# A nanobody against a bacterial carboxymuconolactone decarboxylase family protein

An arginine on one helix of this carboxymuconolactone decarboxylase family protein meets both the framework and the loops of the starting nanobody. All structures and outcomes here are computational predictions, not measurements.

Target: MSTDPATPSSPRLNYREASPAAFTAMLALETAVRKTGLDPVLLDLVKLRASQINGCAFCIDMHVSDAKKKGENDRRLHLLPVWREVPHFFTPREQAALAWTESLTLISESHVPDEVYALASKEFSETELTNLTLAVVAINGWNRFSITFRAMPEPLEKQS

Starting binder: EVQLLESGGGLVQPGGSLRLSCAASGRTTNFPLMAWFRQAPGKERELVSEISSDGDTDYADSVKGRFTISRDNSKNTLYLQMNSLKPEDTAVYYCNAIAIESLRFSYYWGQGTLVTVSS

Predicted complex (target, then binder):
């Protein structure tokens, strides 16, 4: 493949090598999210939506791949950015989680309004909502590392 | 691609023992964490125990003192020794592993093995 200057060949900084402790801390947080028992299908949507808002190509690529491995429908993935326009594609619980994710990801603008909290409270217990919040924190953390240090998806070298 | 295959499940009476195994196949050299999860009918999947590549372990309170997790890194195999089994332990048990390559991580799940504890 080309080493053309317009085609980046490596990340800005390999943060796992630069600080194994920082990577280990993020992995521990990710593992804590896994331990909450929240539905992995729901978590894929949460992770993907946050990554879309933050514009993290590495994270979007990874979470689309993970969702498809679980049998996720391509149309749900394609329409996720505009989920409010297709409420019949997503359950009420998924819609509440997506609204929650968007509000938390954009927290400096949203301050998580009462109506978003009320909707979330209808679908999630206090424990579940706290765990969902942890999941949103985790993915936003990963987005920051990946965007800042320019983690790259694998090249388009093979046809599926 | 990593594949996880559980074995060792079955029907056992209360107070009995079972030993679960999970063989990891495929190309990989880095599983920093492996774990057993279980899912009872109508319940969400829950962590039973996990073990790091360095041998550090953690257990759900409900199984402490009765279950022992171990791993053989040379064979990429995970084990769960389950003693003093109770009806509440009835569930499908899933093997889980985290594989890491550079900055990318992936979770792998087995298909599960059924454990039934009944008199």
């Amino acid at each position: 493949m080309s080493t053309d200057p317009a085609t980046p060949s490596s990340p800005r900084l390999n943060y796992r090598e630069a600080s194994p402790a920082a990577f280990t801390a993020m992995l521990a947080l990710e593992t804590a999210v896994r331990k909450t028992g929240l539905d992995p299908v729901l978590l894929d949507l949460v992770k993907l939506r946050a990554s879309q808002i933050n514009g993290c190509a590495f994270c979007i690529d990874m979470h689309v791949s993970d969702a498809k491995k679980k049998g996720e429908n391509d149309r749900r993935l394609h329409l996720l950015p505009v989920w409010r326009e297709v409420p019949h594609f997503f359950t009420p619980r998924e819609q509440a989680a997506l609204a929650w994710t968007e509000s938390l990801t954009l927290i400096s603008e949203s301050h998580v309004p009462d109506e978003v909290y009320a909707l979330a409270s209808k679908e999630f217990s206090e424990t579940e909502l706290t765990n969902l919040t942890l999941a949103v924190v985790a993915i936003n953390g990963w987005n920051r590392f990946s965007i800042t240090f320019r983690a790259m998806p694998e090249p388009l070298e093979k046809q599926s | 691609e990593v594949q996880l295959l559980e074995s060792g499940g079955g029907l056992v009476q209360p107070g009995g023992s079972l030993r679960l195994s999970c063989a990891a196949s495929g190309r990989t050299t880095n599983f920093p964490l492996m774990a057993w999860f279980r899912q009872a009918p109508g319940k969400e999947r829950e962590l039973v125990s996990e073990i790091s590549s360095d041998g550090d372990t953690d257990y759900a309170d409900s199984v402490k003192g009765r279950f022992t997790i171990s791993r053989d890194n040379s064979k990429n195999t995970l084990y769960l020794q389950m003693n003093s089994l109770k009806p509440e332990d009835t569930a499908v048990y899933y093997c889980n592993a985290i594989a890491i390559e550079s900055l990318r991580f992936s979770y792998y799940w087995g298909q599960g093995t059924l454990v039934t504890v009944s008199s």

Numbering is sequential along each chain and follows no antibody scheme. The arginine is target R34. Each mutant carries one binder substitution and is compared with the parent sequence, the best design so far.

## CDR3 around target F23, E30 and R34

Problem. Binder I100, in CDR3, rests against target F23 and L27. Evaluate the effect of I100F on predicted affinity.

Solution. Predicted affinity falls sharply, and the mutant has no reliable pose. The ring is probably too bulky for the space beside this helix.

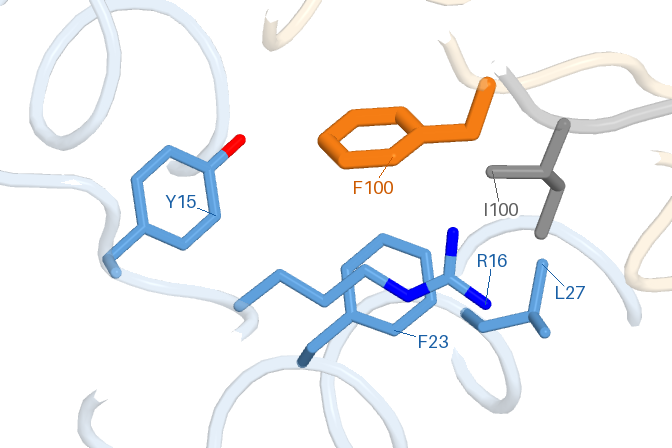
Binder I100F near target Y15, R16, F23 and L27, with the old side chain gray, the new one orange and target residues blue. These views use one predicted model apiece and draw its polar contacts as dashes; the description keeps to bonds found in a majority of the models.

Problem. Binder N96, in CDR3, lies against target R34 and hydrogen-bonds to it. Is N96H predicted to be deleterious to binding?

Solution. Yes, it is predicted to be deleterious, and the pose becomes uncertain. The larger imidazole may be unable to meet the arginine as the amide does.

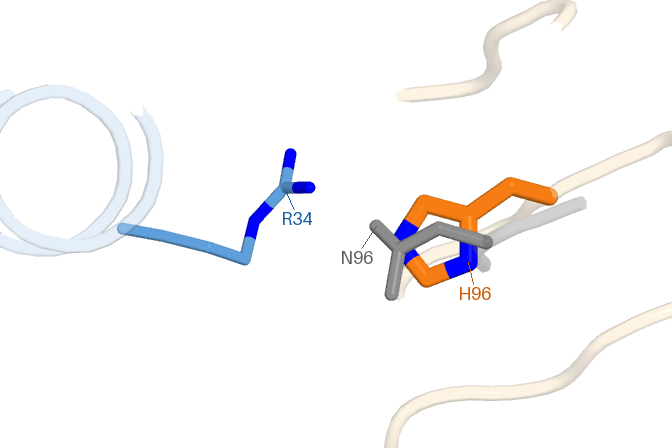
Binder N96H beside target R34.

Problem. Binder Y107, in CDR3, hydrogen-bonds to target E30 and leans on E30 and R34. Would Y107A tend to improve or spoil modelled binding?

Solution. It seems to do neither. Alanine makes no lasting target contact, and binder E101 comes near the like-charged target E154. The tyrosine apparently brings little net benefit here.

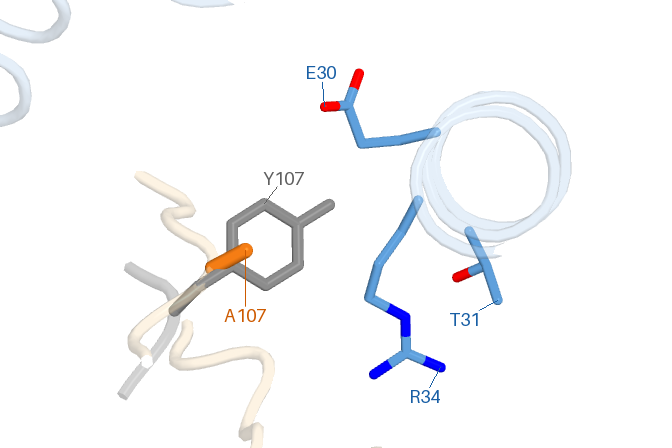
Binder Y107A near target E30, T31 and R34.

Problem. N96D puts a negative charge where the binder's amide hydrogen-bonds to target R34. Is the mutant expected to bind more or less avidly?

Solution. Apparently neither; predicted binding looks unchanged. Aspartate keeps asparagine's shape and forms a salt bridge with R34, but the cost of desolvating its charge may cancel the gain.

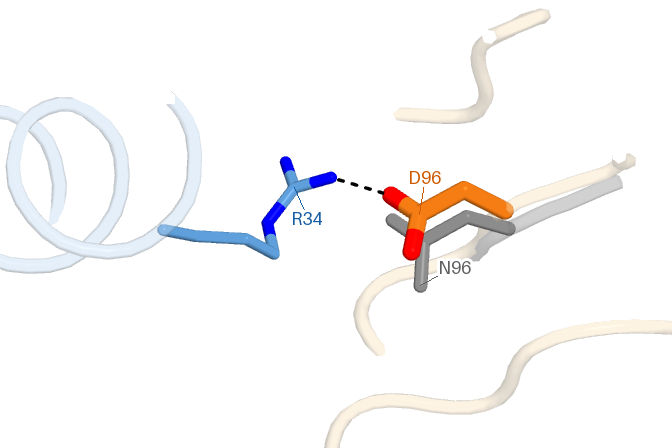
Binder N96D beside target R34.

Problem. N96L replaces the same binder amide, a partner of target R34, with a hydrocarbon. Evaluate its effect on computed affinity.

Solution. Computed affinity decreases, and no dependable pose emerges. Leucine cannot accept a hydrogen bond. Together, the substitutions at 96 suggest that R34 needs a compact, polar partner.

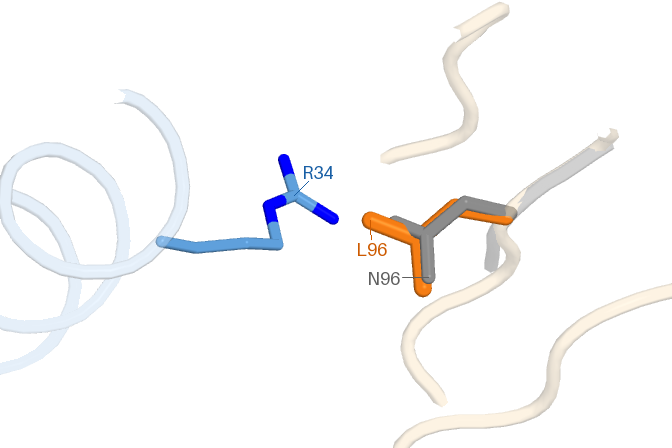
Binder N96L beside target R34, with the mutant overlaid on the parent's pose.

Problem. Binder F105, in CDR3, nestles against target E30, M62 and W142. Is F105S deleterious in the model?

Solution. Yes, predicted binding weakens, and the binder's placement is uncertain. Small, polar serine presumably leaves empty the largely nonpolar space that the ring fills.

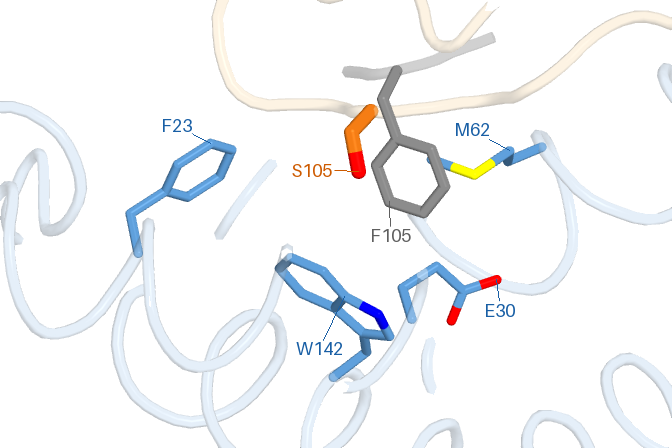
Binder F105S near target F23, E30, M62 and W142.

Problem. I100V shortens the binder side chain touching target F23 and L27. Does this tend to improve or spoil predicted binding?

Solution. Predicted binding stays about level. Valine touches target R16 and F23, while binder P32 reaches target L27 and binder L103 reaches target F58. Binder E44 also loses its proximity to the like-charged target E128. Position 100 seems to tolerate shrinking better than enlargement.

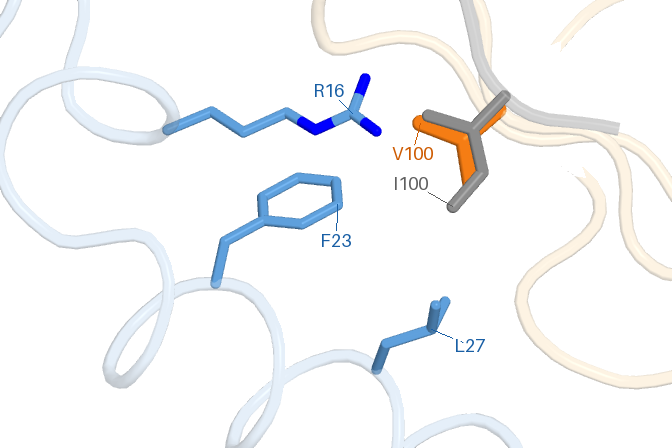
Binder I100V near target R16, F23 and L27.

Problem. Y107D removes the binder ring lying against target E30 and R34 and adds a charge. Is modelled binding more or less avid?

Solution. Apparently neither. Aspartate only grazes R34, forming no salt bridge. Again binder P32 meets target L27, and binder E44 parts from target E128. As with alanine, the tyrosine seems dispensable in this parent sequence.

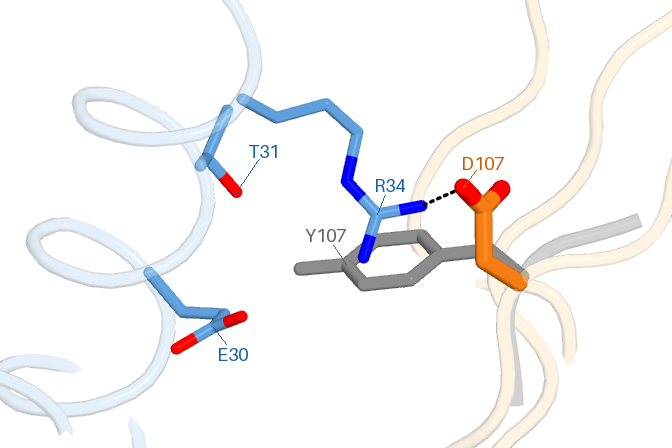
Binder Y107D near target E30, T31 and R34.

## The edge near target R16

Problem. Binder N30, in CDR1, just brushes target R16. Evaluate the effect of N30Y on predicted affinity.

Solution. There is no discernible effect on predicted affinity. Tyrosine makes equally faint contact, so the position is probably too peripheral to exploit a ring.

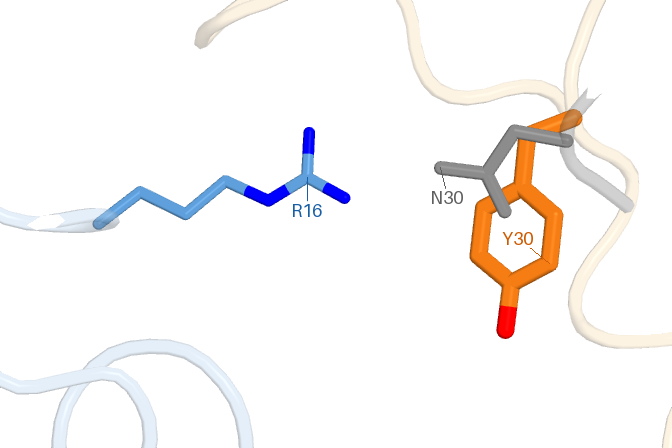
Binder N30Y near target R16.

## The surface from target W142 to K35

Problem. F105W enlarges the binder ring that sits against target E30, M62 and W142. Is it predicted to be deleterious?

Solution. No; it is predicted to be advantageous. Tryptophan keeps those contacts and adds target H63, probably filling the site more completely. This agrees with the loss seen for serine. F105W joins the parent sequence.

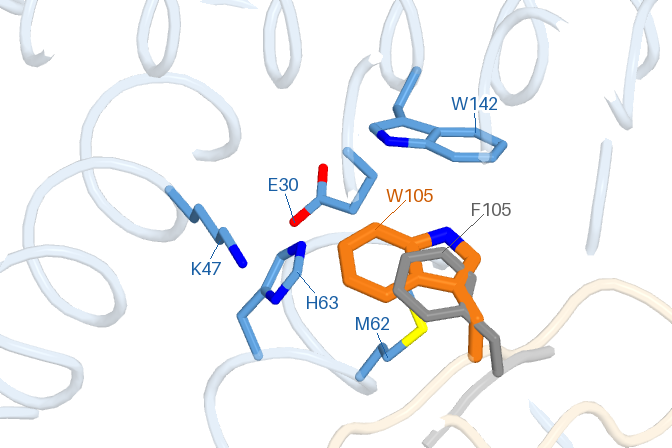
Binder F105W near target E30, K47, M62, H63 and W142.

Problem. Binder I98, in CDR3, presses against target R34. Does I98L tend to improve or spoil computed binding?

Solution. It tends to improve computed binding. Leucine lies against target L27 instead, and binder Y107 moves its hydrogen bond from the backbone of target E30 to target T31. Branching farther from the backbone may let leucine reach a more hydrophobic partner. I98L is carried forward.

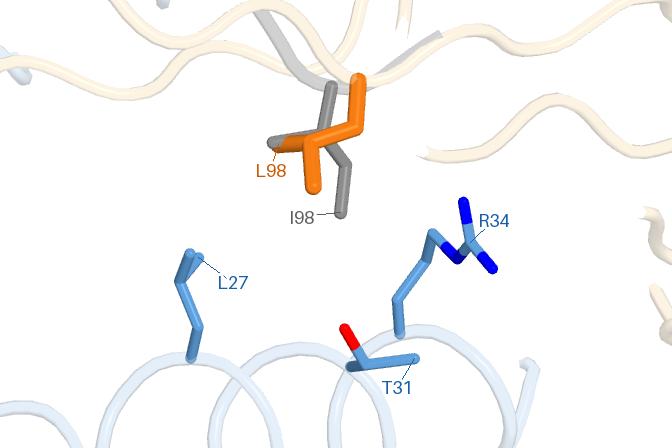
Binder I98L near target L27, T31 and R34.

Problem. Binder A35, in CDR1, has only glancing contact with target R34. After A35S, is binding expected to be more or less avid?

Solution. Less avid, the prediction suggests. Serine gains a hydrogen bond to R34, so the contacts do not explain the loss. Sheltering a hydroxyl from water may cost more than the bond returns.

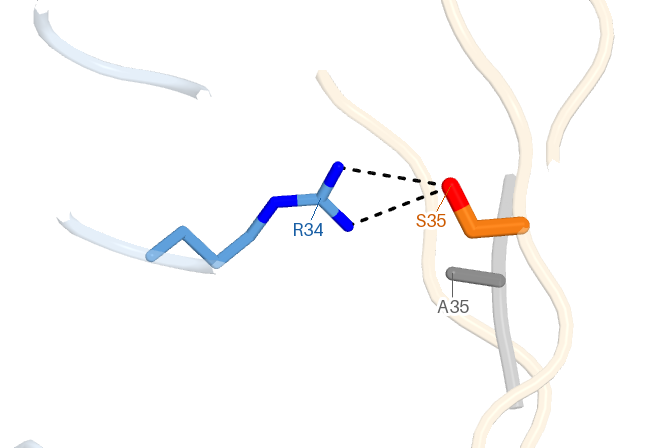
Binder A35S beside target R34.

Problem. Binder Y107 now hydrogen-bonds to target T31 and rests on target R34. Evaluate the effect of Y107F on modelled affinity.

Solution. Modelled affinity increases. Phenylalanine gives up the hydrogen bond and lies against both T31 and R34. Perhaps the hydroxyl's cost offsets the ring's benefit, which would also explain why alanine and aspartate are neutral in the earlier parent sequence. Y107F is kept.

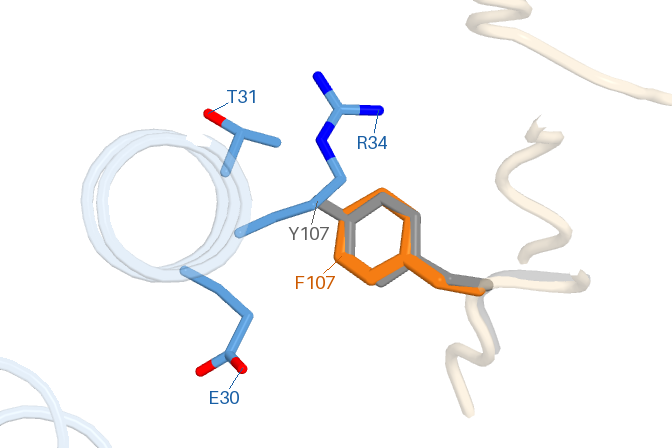
Binder Y107F near target E30, T31 and R34.

## Target lysines K35 and K69

Problem. Binder D58, in CDR2, scarcely reaches target K35. Is D58E deleterious to predicted binding?

Solution. No, it is predicted to be neutral. The longer glutamate forms a salt bridge with K35, and binder R45 gains contact with target P40. Water may screen the new charge pair, leaving little benefit.

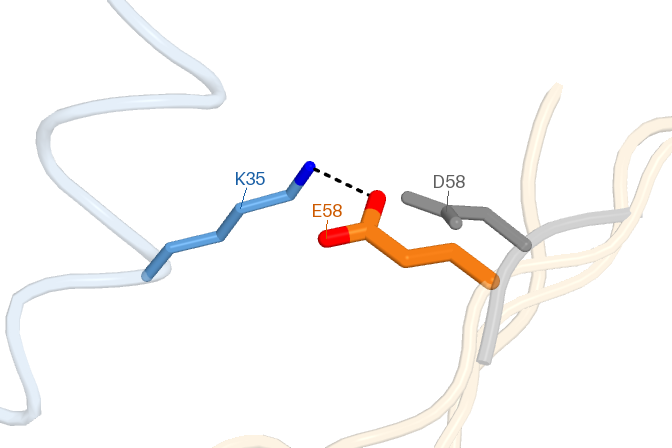
Binder D58E beside target K35.

Problem. Binder Y108, in CDR3, hydrogen-bonds to target K69. Would Y108W tend to improve or spoil binding in the model?

Solution. It tends to spoil predicted binding. Tryptophan touches K69 without the hydrogen bond, and binder S106 loses its own bond to target D66. The larger ring probably disturbs this polar patch.

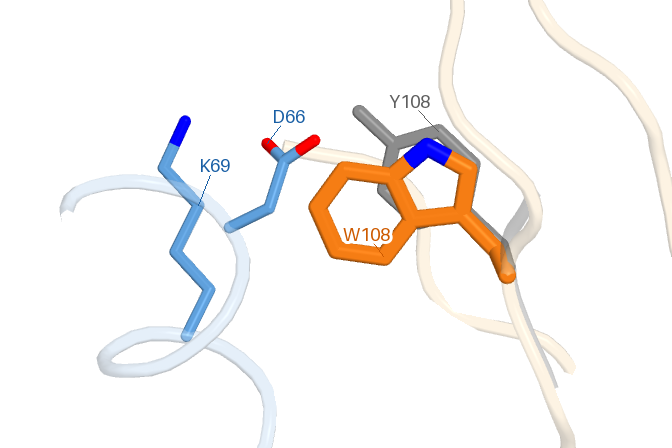
Binder Y108W near target D66 and K69.

## The assembled interface

The best design combines F105W, I98L and Y107F. Its modelled interface is confident, and it is predicted to bind far better than the starting nanobody.

Final binder: EVQLLESGGGLVQPGGSLRLSCAASGRTTNFPLMAWFRQAPGKERELVSEISSDGDTDYADSVKGRFTISRDNSKNTLYLQMNSLKPEDTAVYYCNALAIESLRWSFYWGQGTLVTVSS

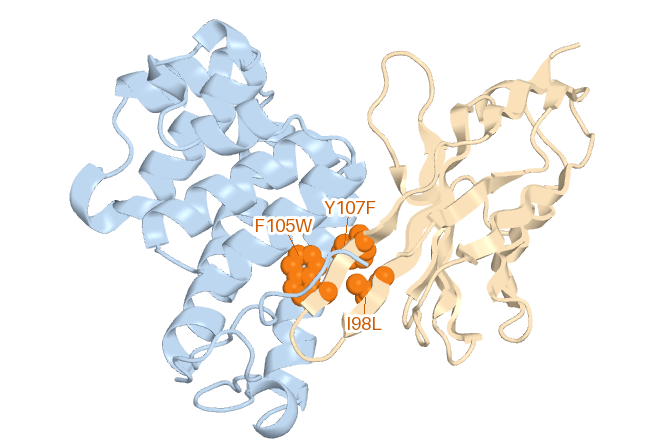
The whole final complex, with the target pale blue, the binder pale orange and side chains that differ from the start as orange spheres.

The predictions favor a CDR3 with well-fitted hydrophobic side chains. They prefer tryptophan at binder position 105, against target M62, H63 and W142; leucine at 98, against target L27; and phenylalanine at 107, against target T31 and R34. Position 100 suits isoleucine or valine, beside target F23.

Among polar contacts, they favor asparagine or aspartate at 96 for target R34, and tyrosine at 108 for target K69. Salt bridges from binder E50 to target R34 and K35, and from binder R104 to target D61, appear in both the starting and final models, though no mutant tests them.

The predictions argue against phenylalanine at 100, serine at 105 or 35, histidine or leucine at 96, and tryptophan at 108. On this target, they reward close hydrophobic fit more than an added hydrogen bond or salt bridge.